# An antibody Fv against a bacterial acylphosphatase

The binder covered the C-terminal stretch of a bacterial acylphosphatase, along with a neighbouring strand and loop. This surface mixes lysines and arginines with glutamates and a few hydrophobic side chains. Structures and binding effects alike were computed, so however plausible they seem, none was measured.

Target: MKHINIRITGKVQGVSFRATTKAIADQMSVRGIVRNEKDGTLYLEAEGDEASLEVFEEWCHEGPDRAKIETVEVTPGEMKNYRNFEIIKR

Starting Fv: VH: QVQLQQSGAELARPGASVKLSCKASGYNITSYYTNWVKQRTGQGLEWIGEIATLIDKIYYNEKFKGKATLTADKSSSTAYMQLSSLTSEDSAVYFCTRKALFISRPDEDFDYWGQGTLVTVSA VL: QAVVTQESALTTSPGETVTLTCRSSTGAITTSNYANWVQEKPDHLFTGLIGGTSNRIPGVPARFSGSLIGDKAALTITGAQTEDEAIYFCALLYIDYVVFGGGTKLTVL

Predicted complex (target, then binder):
């Protein structure tokens, strides 16, 4: 079980990114959070086994059809032991 | 049973600081924003800010930056708000209330409120 | 920051349907604003009614409903009762802040 933090830049808000990401995370048993940031970026934390996180990261580079992704920054982080993958209200 | 129990009334002099508490019971404080709200007599509600320990976020109303400082102690299930450099404008009743962190809980926003803490600032 | 506006006062009678509205200075209210409705009774007794635009909070009577009507959020009380006399606040969520409306005093005569 590992924890990664992800920041995605581009046209990534208002394009169903958060909802689609939750659906994919639930299918892969990836836990964590996703939220919009005021600066227009998308911030995620993801926890899971290495194989699941690898596929989840690939999703973050693809995004939903309406998204225009510029950068995806991934950094390791400490486990918070999220029980589910949840969308943060904002 | 969800309950938010606030600390007792405060009487303070101008320039002093007070620290208000809000003890949560009946739920896991980490999965919620704890919100603070100001109500002066004859005025509506002013949102001060909110804190969520799970995601390490604190948000402030711009008007209250530098005035209010929000903290929380996960182990005691207690949120705190410190008001600094008090003036008569800070005399009000202050409430804590919760808002669910996750969109999966749409019916747990501002559902429970503390009883309020009266702060009186007098010379 | 957004300014959130509500009717200052409304009067209704027992059994009547009344609708309170909430509008934002920034434009149309959408489901992304997670409109909330809160009731204040004397003395400083606050209880939540509606969260996320239309989700009735457990224990709230079925006569209370929330919706979006045009550009505004709305709280409808279908069959108002005398105990519904109270002040009603809406709250809107934005990306990094929350705004409460000025409140509507509902009188039931």
């Amino acid at each position: 079980m590992k924890h990664i933090n992800i920041r995605i830049t581009g046209k990534v808000q208002g394009v169903s990114f958060r909802a689609t990401t939750k659906a994919i995370a639930d299918q892969m048993s990836v836990r964590g959070i996703v939220r919009n940031e005021k600066d227009g970026t998308l911030y995620l934390e993801a926890e899971g086994d290495e194989a699941s996180l690898e596929v989840f990261e690939e999703w973050c580079h693809e995004g939903p059809d309406r998204a225009k992704i510029e950068t995806v920054e991934v950094t390791p982080g400490e486990m918070k032991n999220y029980r589910n993958f949840e969308i943060i209200k904002r | 049973q969800v309950q938010l129990q606030q600390s007792g009334a405060e009487l303070a002099r101008p320039g002093a600081s007070v620290k208000l508490s809000c003890k949560a019971s009946g739920y896991n404080i980490t999965s919620y924003y704890t919100n603070w709200v100001k109500q002066r007599t004859g005025q509506g509600l002013e949102w001060i800010g909110e804190i969520a320990t799970l995601i390490d976020k604190i948000y402030y109303n711009e008007k209250f930056k530098g005035k209010a400082t929000l903290t929380a102690d996960k182990s005691s299930s207690t949120a705190y708000m410190q008001l600094s450099s008090l003036t008569s404008e800070d005399s009000a009743v202050y409430f804590c209330t919760r808002k669910a962190l996750f969109i999966s809980r749409p019916d747990e926003d501002f559902d429970y409120w503390g009883q309020g803490t009266l702060v009186t600032v007098s010379a | 920051q957004a300014v959130v506006t509500q009717e200052s006062a409304l009067t209704t009678s027992p059994g009547e349907t009344v609708t309170l509205t909430c509008r934002s200075s920034t434009g149309a209210i959408t489901t992304s604003n997670y409109a909330n409705w809160v009731q204040e009774k004397p003395d400083h007794l606050f209880t939540g009614l509606i969260g996320g635009t239309s989700n009735r909070i457990p224990g709230v009577p079925a006569r209370f409903s929330g919706s979006l009507i045009g550009d505004k959020a709305a709280l409808t009380i279908t069959g108002a009762q005398t105990e519904d006399e109270a002040i009603y606040f809406c709250a809107l969520l934005y990306i990094d802040y929350v705004v409460f409306g000025g409140g509507t005093k509902l009188t039931v005569l």

Numbering is sequential along each chain. At the start, heavy-chain CDR-H3 ran alongside target residues E86 to K89, making backbone hydrogen bonds to I87 and K89. CDR-H2 reached the target's I33, R35, K80, Y82, I88 and R90, while light-chain CDR-L3 lay against N36 to K38 and the K89/R90 pair. Each variant was built on and compared with the reference, the best design up to that point.

## Light-chain I95P

What I95P did to predicted binding was leave it about as it was. In CDR-L3, the isoleucine had rested against the target's N36, E37 and K38. Proline gave up that packing but kept the backbone hydrogen bond to target R90, which suggested that the isoleucine side chain had contributed little. The reference stayed.

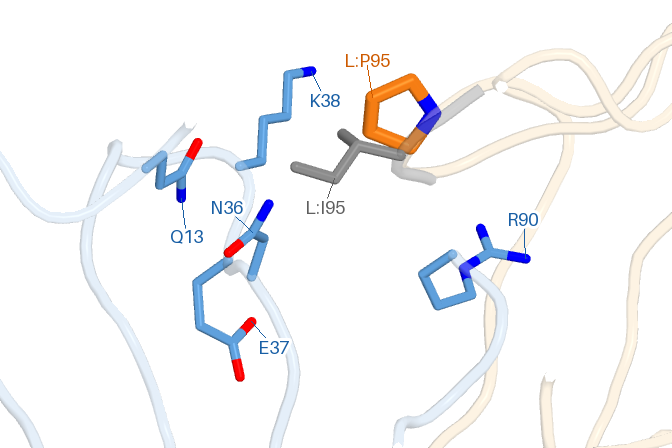
Light-chain I95P near N36, E37, K38 and R90, with the old side chain gray, the new one orange and target residues blue. Dashes in these pictures mark polar contacts in a single prediction; the discussion ignores those that don't recur across predictions.

## Heavy-chain Y59Q

Against the reference, Y59Q was predicted to make a poorer binder. The CDR-H2 tyrosine had leaned on target R90, whereas glutamine found no lasting partner. The salt bridge from heavy-chain E50 to R90 also went, as did packing by heavy-chain I55 and K57 on target I88 and R35. The ring may have been steadying its surroundings in this design.

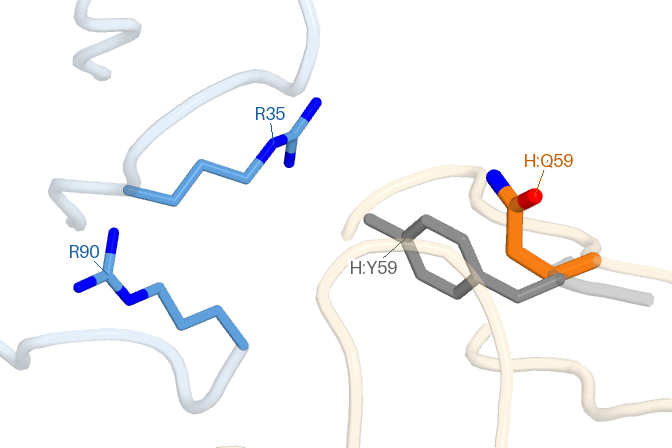
Heavy-chain Y59Q with target R35 and R90.

## Light-chain Y34M/I95V/D96S

With Y34M/I95V/D96S included, the binder was expected to fall far short of the reference. In CDR-L1, Y34 had lain against target K89, while in CDR-L3, I95 had covered target N36 to K38 and D96 had formed a salt bridge with K38. The variant could not be placed reliably on the target, so its contacts were unknown and no single mutation could be blamed.

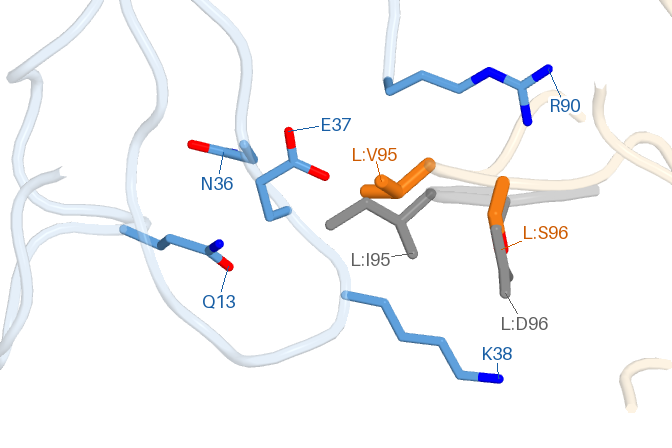
Light-chain I95V and D96S laid onto the earlier design's pose, near target N36, E37, K38 and R90.

## Heavy-chain L54F/K57R and light-chain Y94Q

Where L54F/K57R/Y94Q was made, modelled affinity dropped sharply. In CDR-H2, F54 still met target Y82 but lacked the leucine's backbone hydrogen bond to K80. R57 gained a salt bridge to target E37, yet its positive charge now lay near R7 as well as R35. Light-chain Q94 made a backbone hydrogen bond to target R90, while neighbouring I95 lost N36 and E37. Charge repulsion may have contributed, but the mutations were not separated.

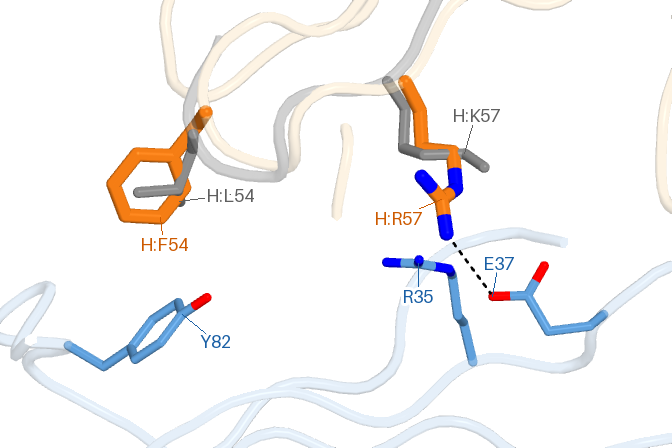
Heavy-chain K57R and L54F with target R35, E37 and Y82.

## Light-chain I95Y

The short version for I95Y: likely better binding. Tyrosine kept the contact with target K38 and the backbone hydrogen bond to R90, but let go of N36 and E37. Nearby, light-chain L93 shifted from target K89 to R90. A broad ring can lie well along a lysine side chain, though the contacts alone did not explain the gain. This variant became the reference.

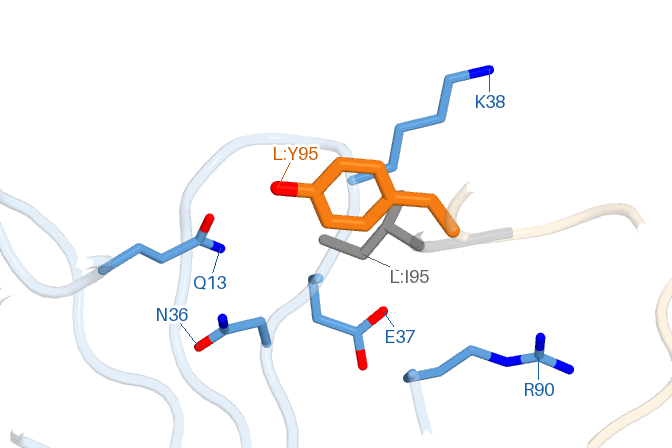
Light-chain I95Y with target N36, E37, K38 and R90.

## Heavy-chain E50Y

What E50Y did to predicted binding was weaken it greatly. The CDR-H2 glutamate had formed a salt bridge with target R90, and with tyrosine there, no dependable binding arrangement emerged. Losing the negative charge, crowding the arginine with a bulky ring, or both could have been responsible.

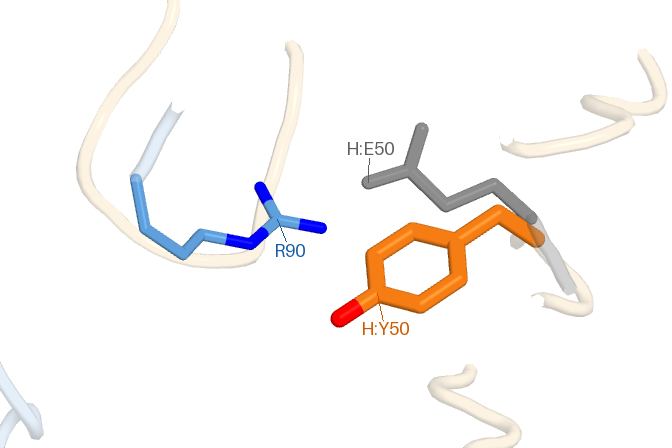
Heavy-chain E50Y laid onto the earlier design's pose, beside target R90.

## Heavy-chain Y33F/S104K and light-chain Y95A

Against the reference, Y33F/S104K/Y95A was predicted to bind less well. In CDR-H1, Y33 had hydrogen-bonded to target R90 and the K89 backbone, whereas phenylalanine, lacking the hydroxyl, only grazed them. In CDR-H3, K104 replaced serine's hydrogen bond to target E86 with a salt bridge. Light-chain A95 lost both the packing against target K38 and the backbone bond to R90. The new charge pair evidently did not offset the combined losses.

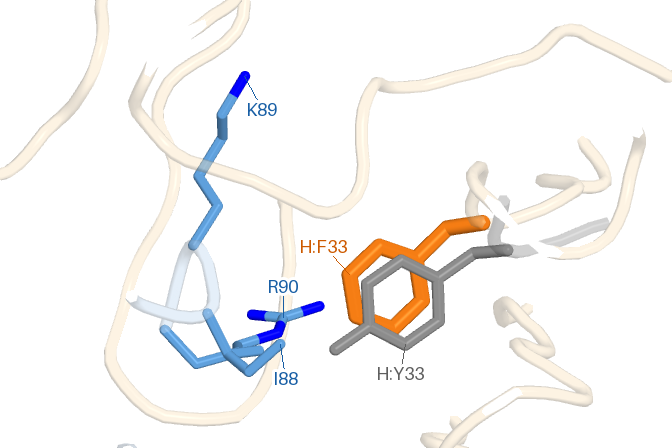
Heavy-chain Y33F with target I88, K89 and R90.

## Heavy-chain D56N/A100V and light-chain Y95I

Carrying D56N/A100V/Y95I, the binder was expected to do far worse than the reference. In CDR-H2, neutral N56 lost the aspartate's salt bridge to target K80. In CDR-H3, V100 only brushed target K89, as alanine had. Light-chain I95 touched target N36 to K38 and R90, but undid the earlier improvement. Heavy-chain I55 also lost target I88, and heavy-chain R105 its backbone bond to K89, so the damage could not be assigned to one site.

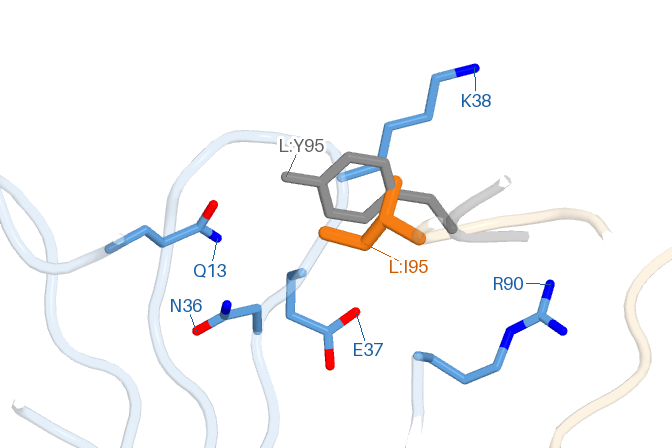
Light-chain Y95I with target N36, E37, K38 and R90.

## Heavy-chain K57L/K99D and light-chain L93E

Where K57L/K99D/L93E was made, computed affinity climbed. Heavy-chain K57 and K99 had placed positive charges beside target R35 and R90, respectively. L57 removed the first of these repulsions and hardly touched R35. D99, in CDR-H3, turned the second into attraction, forming salt bridges with target K89 and R90. Light-chain E93 kept the leucine's packing against R90 and bridged to the same pair.

Heavy-chain A100 and light-chain Y34 gained hydrogen bonds to target K89, and heavy-chain I55 moved from target I33 to R35. Heavy-chain D56 and Y59 lost their contacts with target K80 and R90. Better charge matching was the likely explanation, although no mutation was tested alone. All three were carried forward in the new reference.

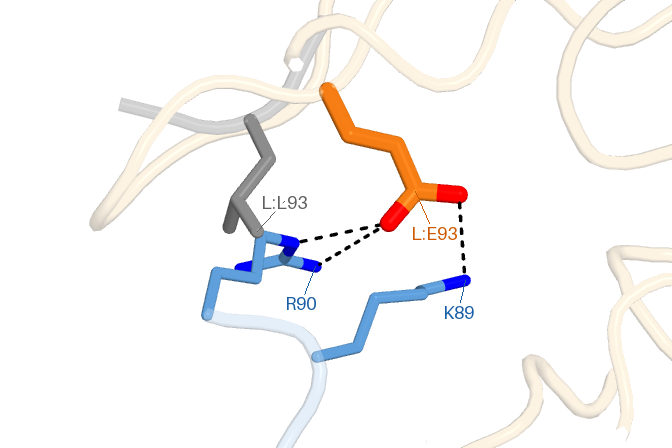
Light-chain L93E with target K89 and R90.

## Light-chain Y95W

The short version for Y95W: likely no change in binding. In the new reference, Y95 spread across target R35, E37, K38 and R90, with hydrogen bonds to R35, R90 and the backbone of N36 and K38. Tryptophan lay against N36 to K38 without those bonds, and light-chain Y94 lost its backbone bond to R90. A large aromatic surface may therefore have mattered more than the hydroxyl. Tyrosine was retained.

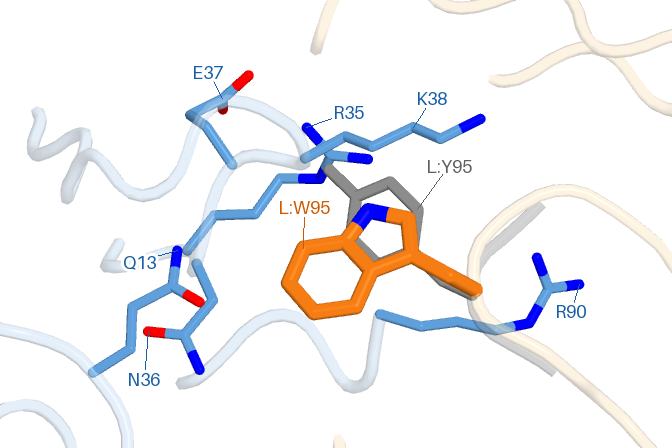
Light-chain Y95W with target R35, N36, E37, K38 and R90.

## Heavy-chain E50N/Y59W/F102V

What E50N/Y59W/F102V did to modelled binding was weaken it. N50 could not keep the glutamate's salt bridge to target R90, and W59, like the tyrosine by this stage, only skimmed target R35. In CDR-H3, the smaller V102 still touched target E86 but no longer reached I88. The lost charge pair and the lost hydrophobic contact were both plausible causes.

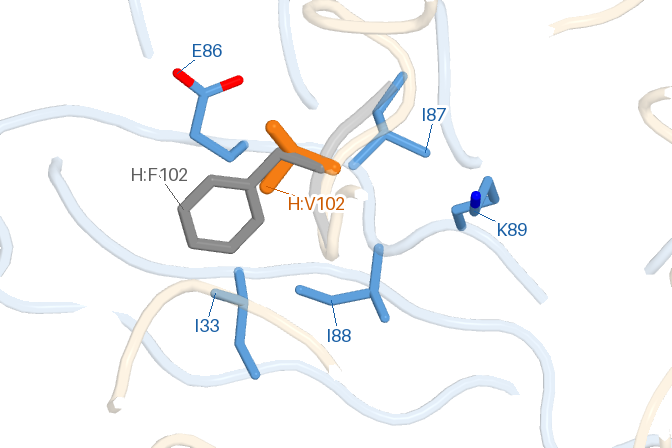
Heavy-chain F102V with target I33 and E86 to K89.

## Heavy-chain L54Y

Against the reference, L54Y was predicted to give a weaker binder. Tyrosine kept target Y82 and added I33 but, like phenylalanine earlier, lost the backbone hydrogen bond to K80. Heavy-chain D56 regained its salt bridge to K80, while heavy-chain I55 and I103 lost their packing against target R35 and K89. An aromatic ring here seemed to disturb how CDR-H2 sat.

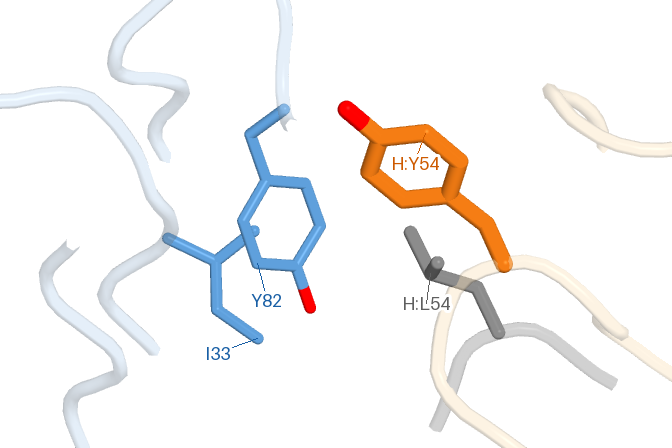
Heavy-chain L54Y with target I33 and Y82.

## Heavy-chain F102L

With F102L included, the binder was expected to underperform the reference. Leucine, like valine, kept target E86 and lost I88, and the hydrogen bond from heavy-chain S104 to E86 disappeared too. Hydrophobic character alone was apparently not enough, and the phenyl ring's reach seemed necessary to span both target residues.

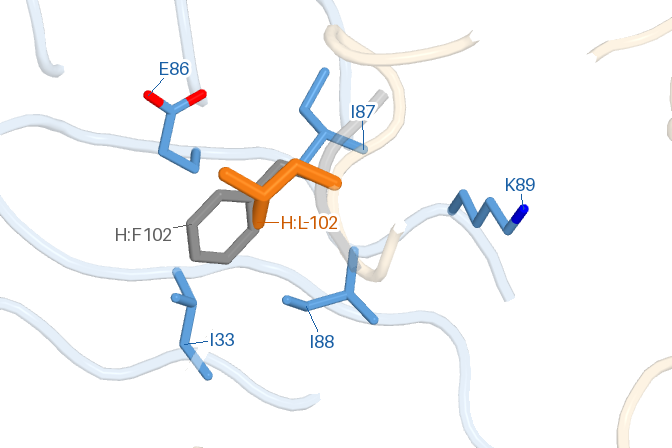
Heavy-chain F102L with target I33 and E86 to K89.

## Heavy-chain D109S

Where D109S was made, predicted affinity was preserved. This CDR-H3 position exchanged a salt bridge to target K89 for a hydrogen bond. Heavy-chain D99 and light-chain E93 already paired with that lysine, which may have made the aspartate's charge dispensable. The reference was unchanged.

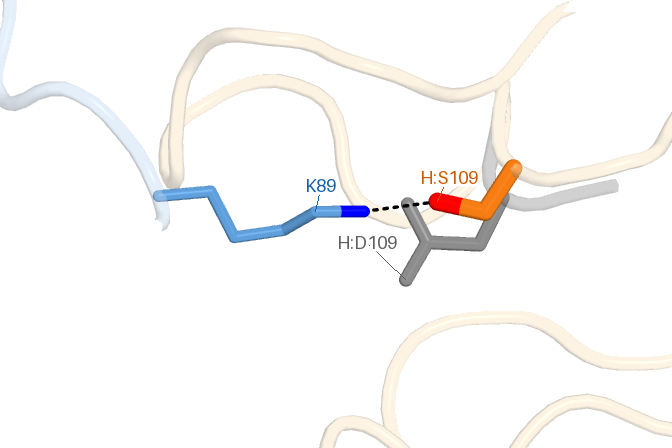
Heavy-chain D109S with target K89.

## Light-chain Y94L

The short version for Y94L: binding likely much the same. The CDR-L3 tyrosine had engaged target R90 through a backbone hydrogen bond, which faded to a glancing contact with leucine. Neither that bond nor the ring appeared to contribute much, and the mutation was not adopted.

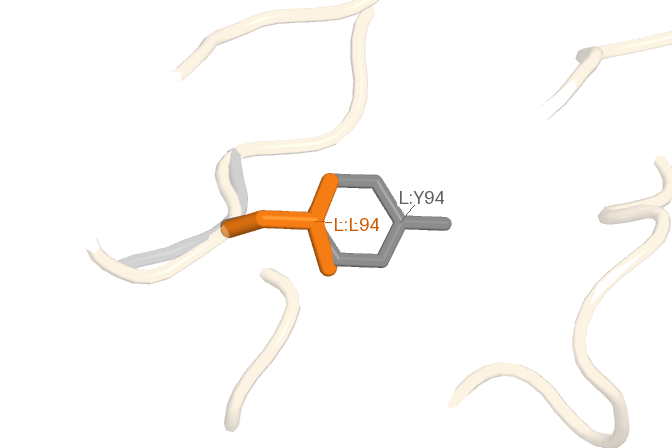
Light-chain Y94L, with no target residue close enough to be drawn.

## Light-chain Y95I

What Y95I did to computed binding was weaken it. Isoleucine lay against target N36 to K38, but lost the tyrosine's hydrogen bonds and its packing against R35 and R90. Light-chain Y34 and Y94 also lost hydrogen bonds to target K89 and R90. Tryptophan had made similar direct contacts without penalty, so ring size was a likelier explanation than the missing bonds.

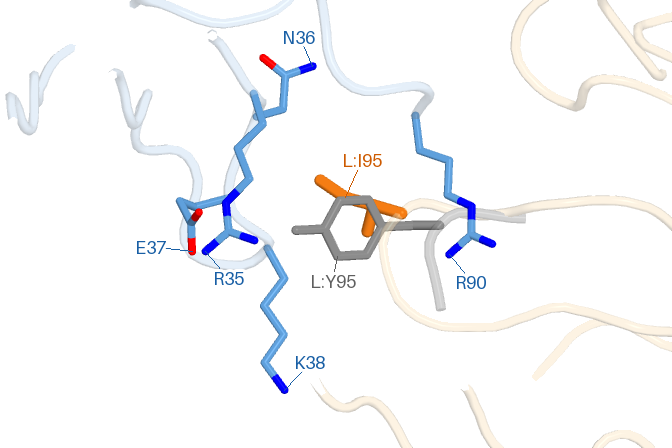
Light-chain Y95I with target R35, N36, E37, K38 and R90.

## Heavy-chain I55R/F102G and light-chain Y94F

Against the reference, I55R/F102G/Y94F was predicted to make a far poorer binder. In CDR-H2, R55 gave up the isoleucine's packing against target R35 and I88. It reached I33, Y43 and E37, forming a salt bridge with the last, but brought positive charge close to R7 and R35. G102 had no side chain to cover target E86 and I88, and heavy-chain D99 lost its bridge to R90. Light-chain F94 kept its backbone bond to R90, so the heavy-chain mutations were the likelier causes.

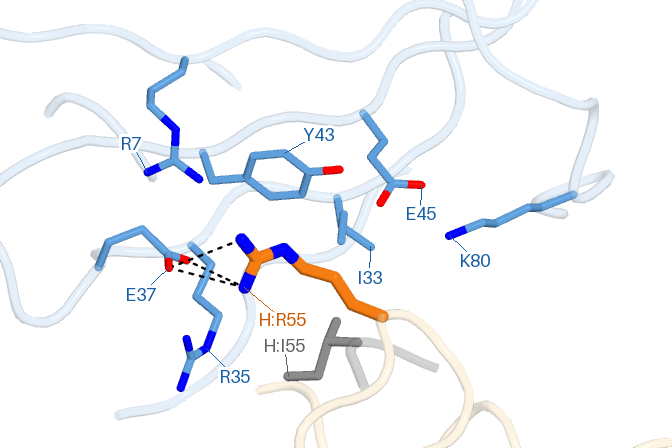
Heavy-chain I55R with target R7, I33, R35, E37 and Y43.

## The final design

The best design carried heavy-chain K57L/K99D and light-chain L93E/I95Y. It was predicted to bind far better than the start, with a confidently modelled interface.

Final Fv: VH: QVQLQQSGAELARPGASVKLSCKASGYNITSYYTNWVKQRTGQGLEWIGEIATLIDLIYYNEKFKGKATLTADKSSSTAYMQLSSLTSEDSAVYFCTRDALFISRPDEDFDYWGQGTLVTVSA VL: QAVVTQESALTTSPGETVTLTCRSSTGAITTSNYANWVQEKPDHLFTGLIGGTSNRIPGVPARFSGSLIGDKAALTITGAQTEDEAIYFCALEYYDYVVFGGGTKLTVL

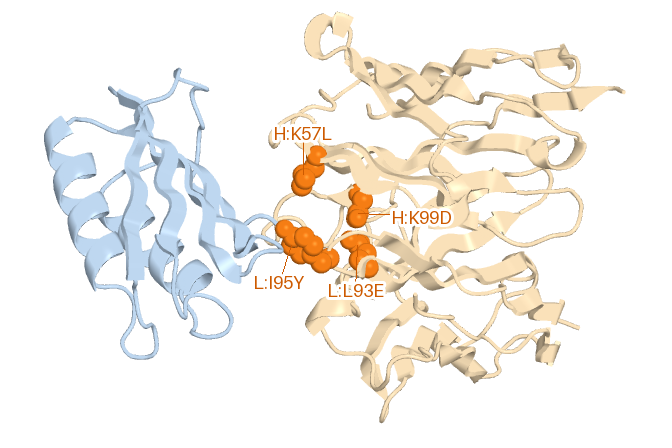
The final complex, with the target pale blue, the binder pale orange and the side chains that differ from the start as orange spheres.

## What this target wants from a binder

The predictions favored acidic side chains around target K89 and R90, supplied by heavy-chain E50 and D99 and light-chain E93, though the last two were only introduced together with heavy-chain K57L. They also favored a large aromatic, tyrosine or tryptophan, at light-chain 95 against the target's N36 to K38 stretch.

Along target E86 to K89, heavy-chain L101 and I103 supplied backbone pairing, and the predictions preferred phenylalanine at heavy-chain 102 to reach I88. Leucine at heavy-chain 54 suited target K80 and Y82 better than an aromatic did. Heavy-chain 109 and light-chain 94 each tolerated a substitution.

The predictions argued for avoiding replacement of heavy-chain E50, or smaller side chains at heavy-chain 102 and light-chain 95. Less certainly, since these changes came in combinations, they disfavored positive charge near target R7, R35 and R90, even when it gained a salt bridge to E37.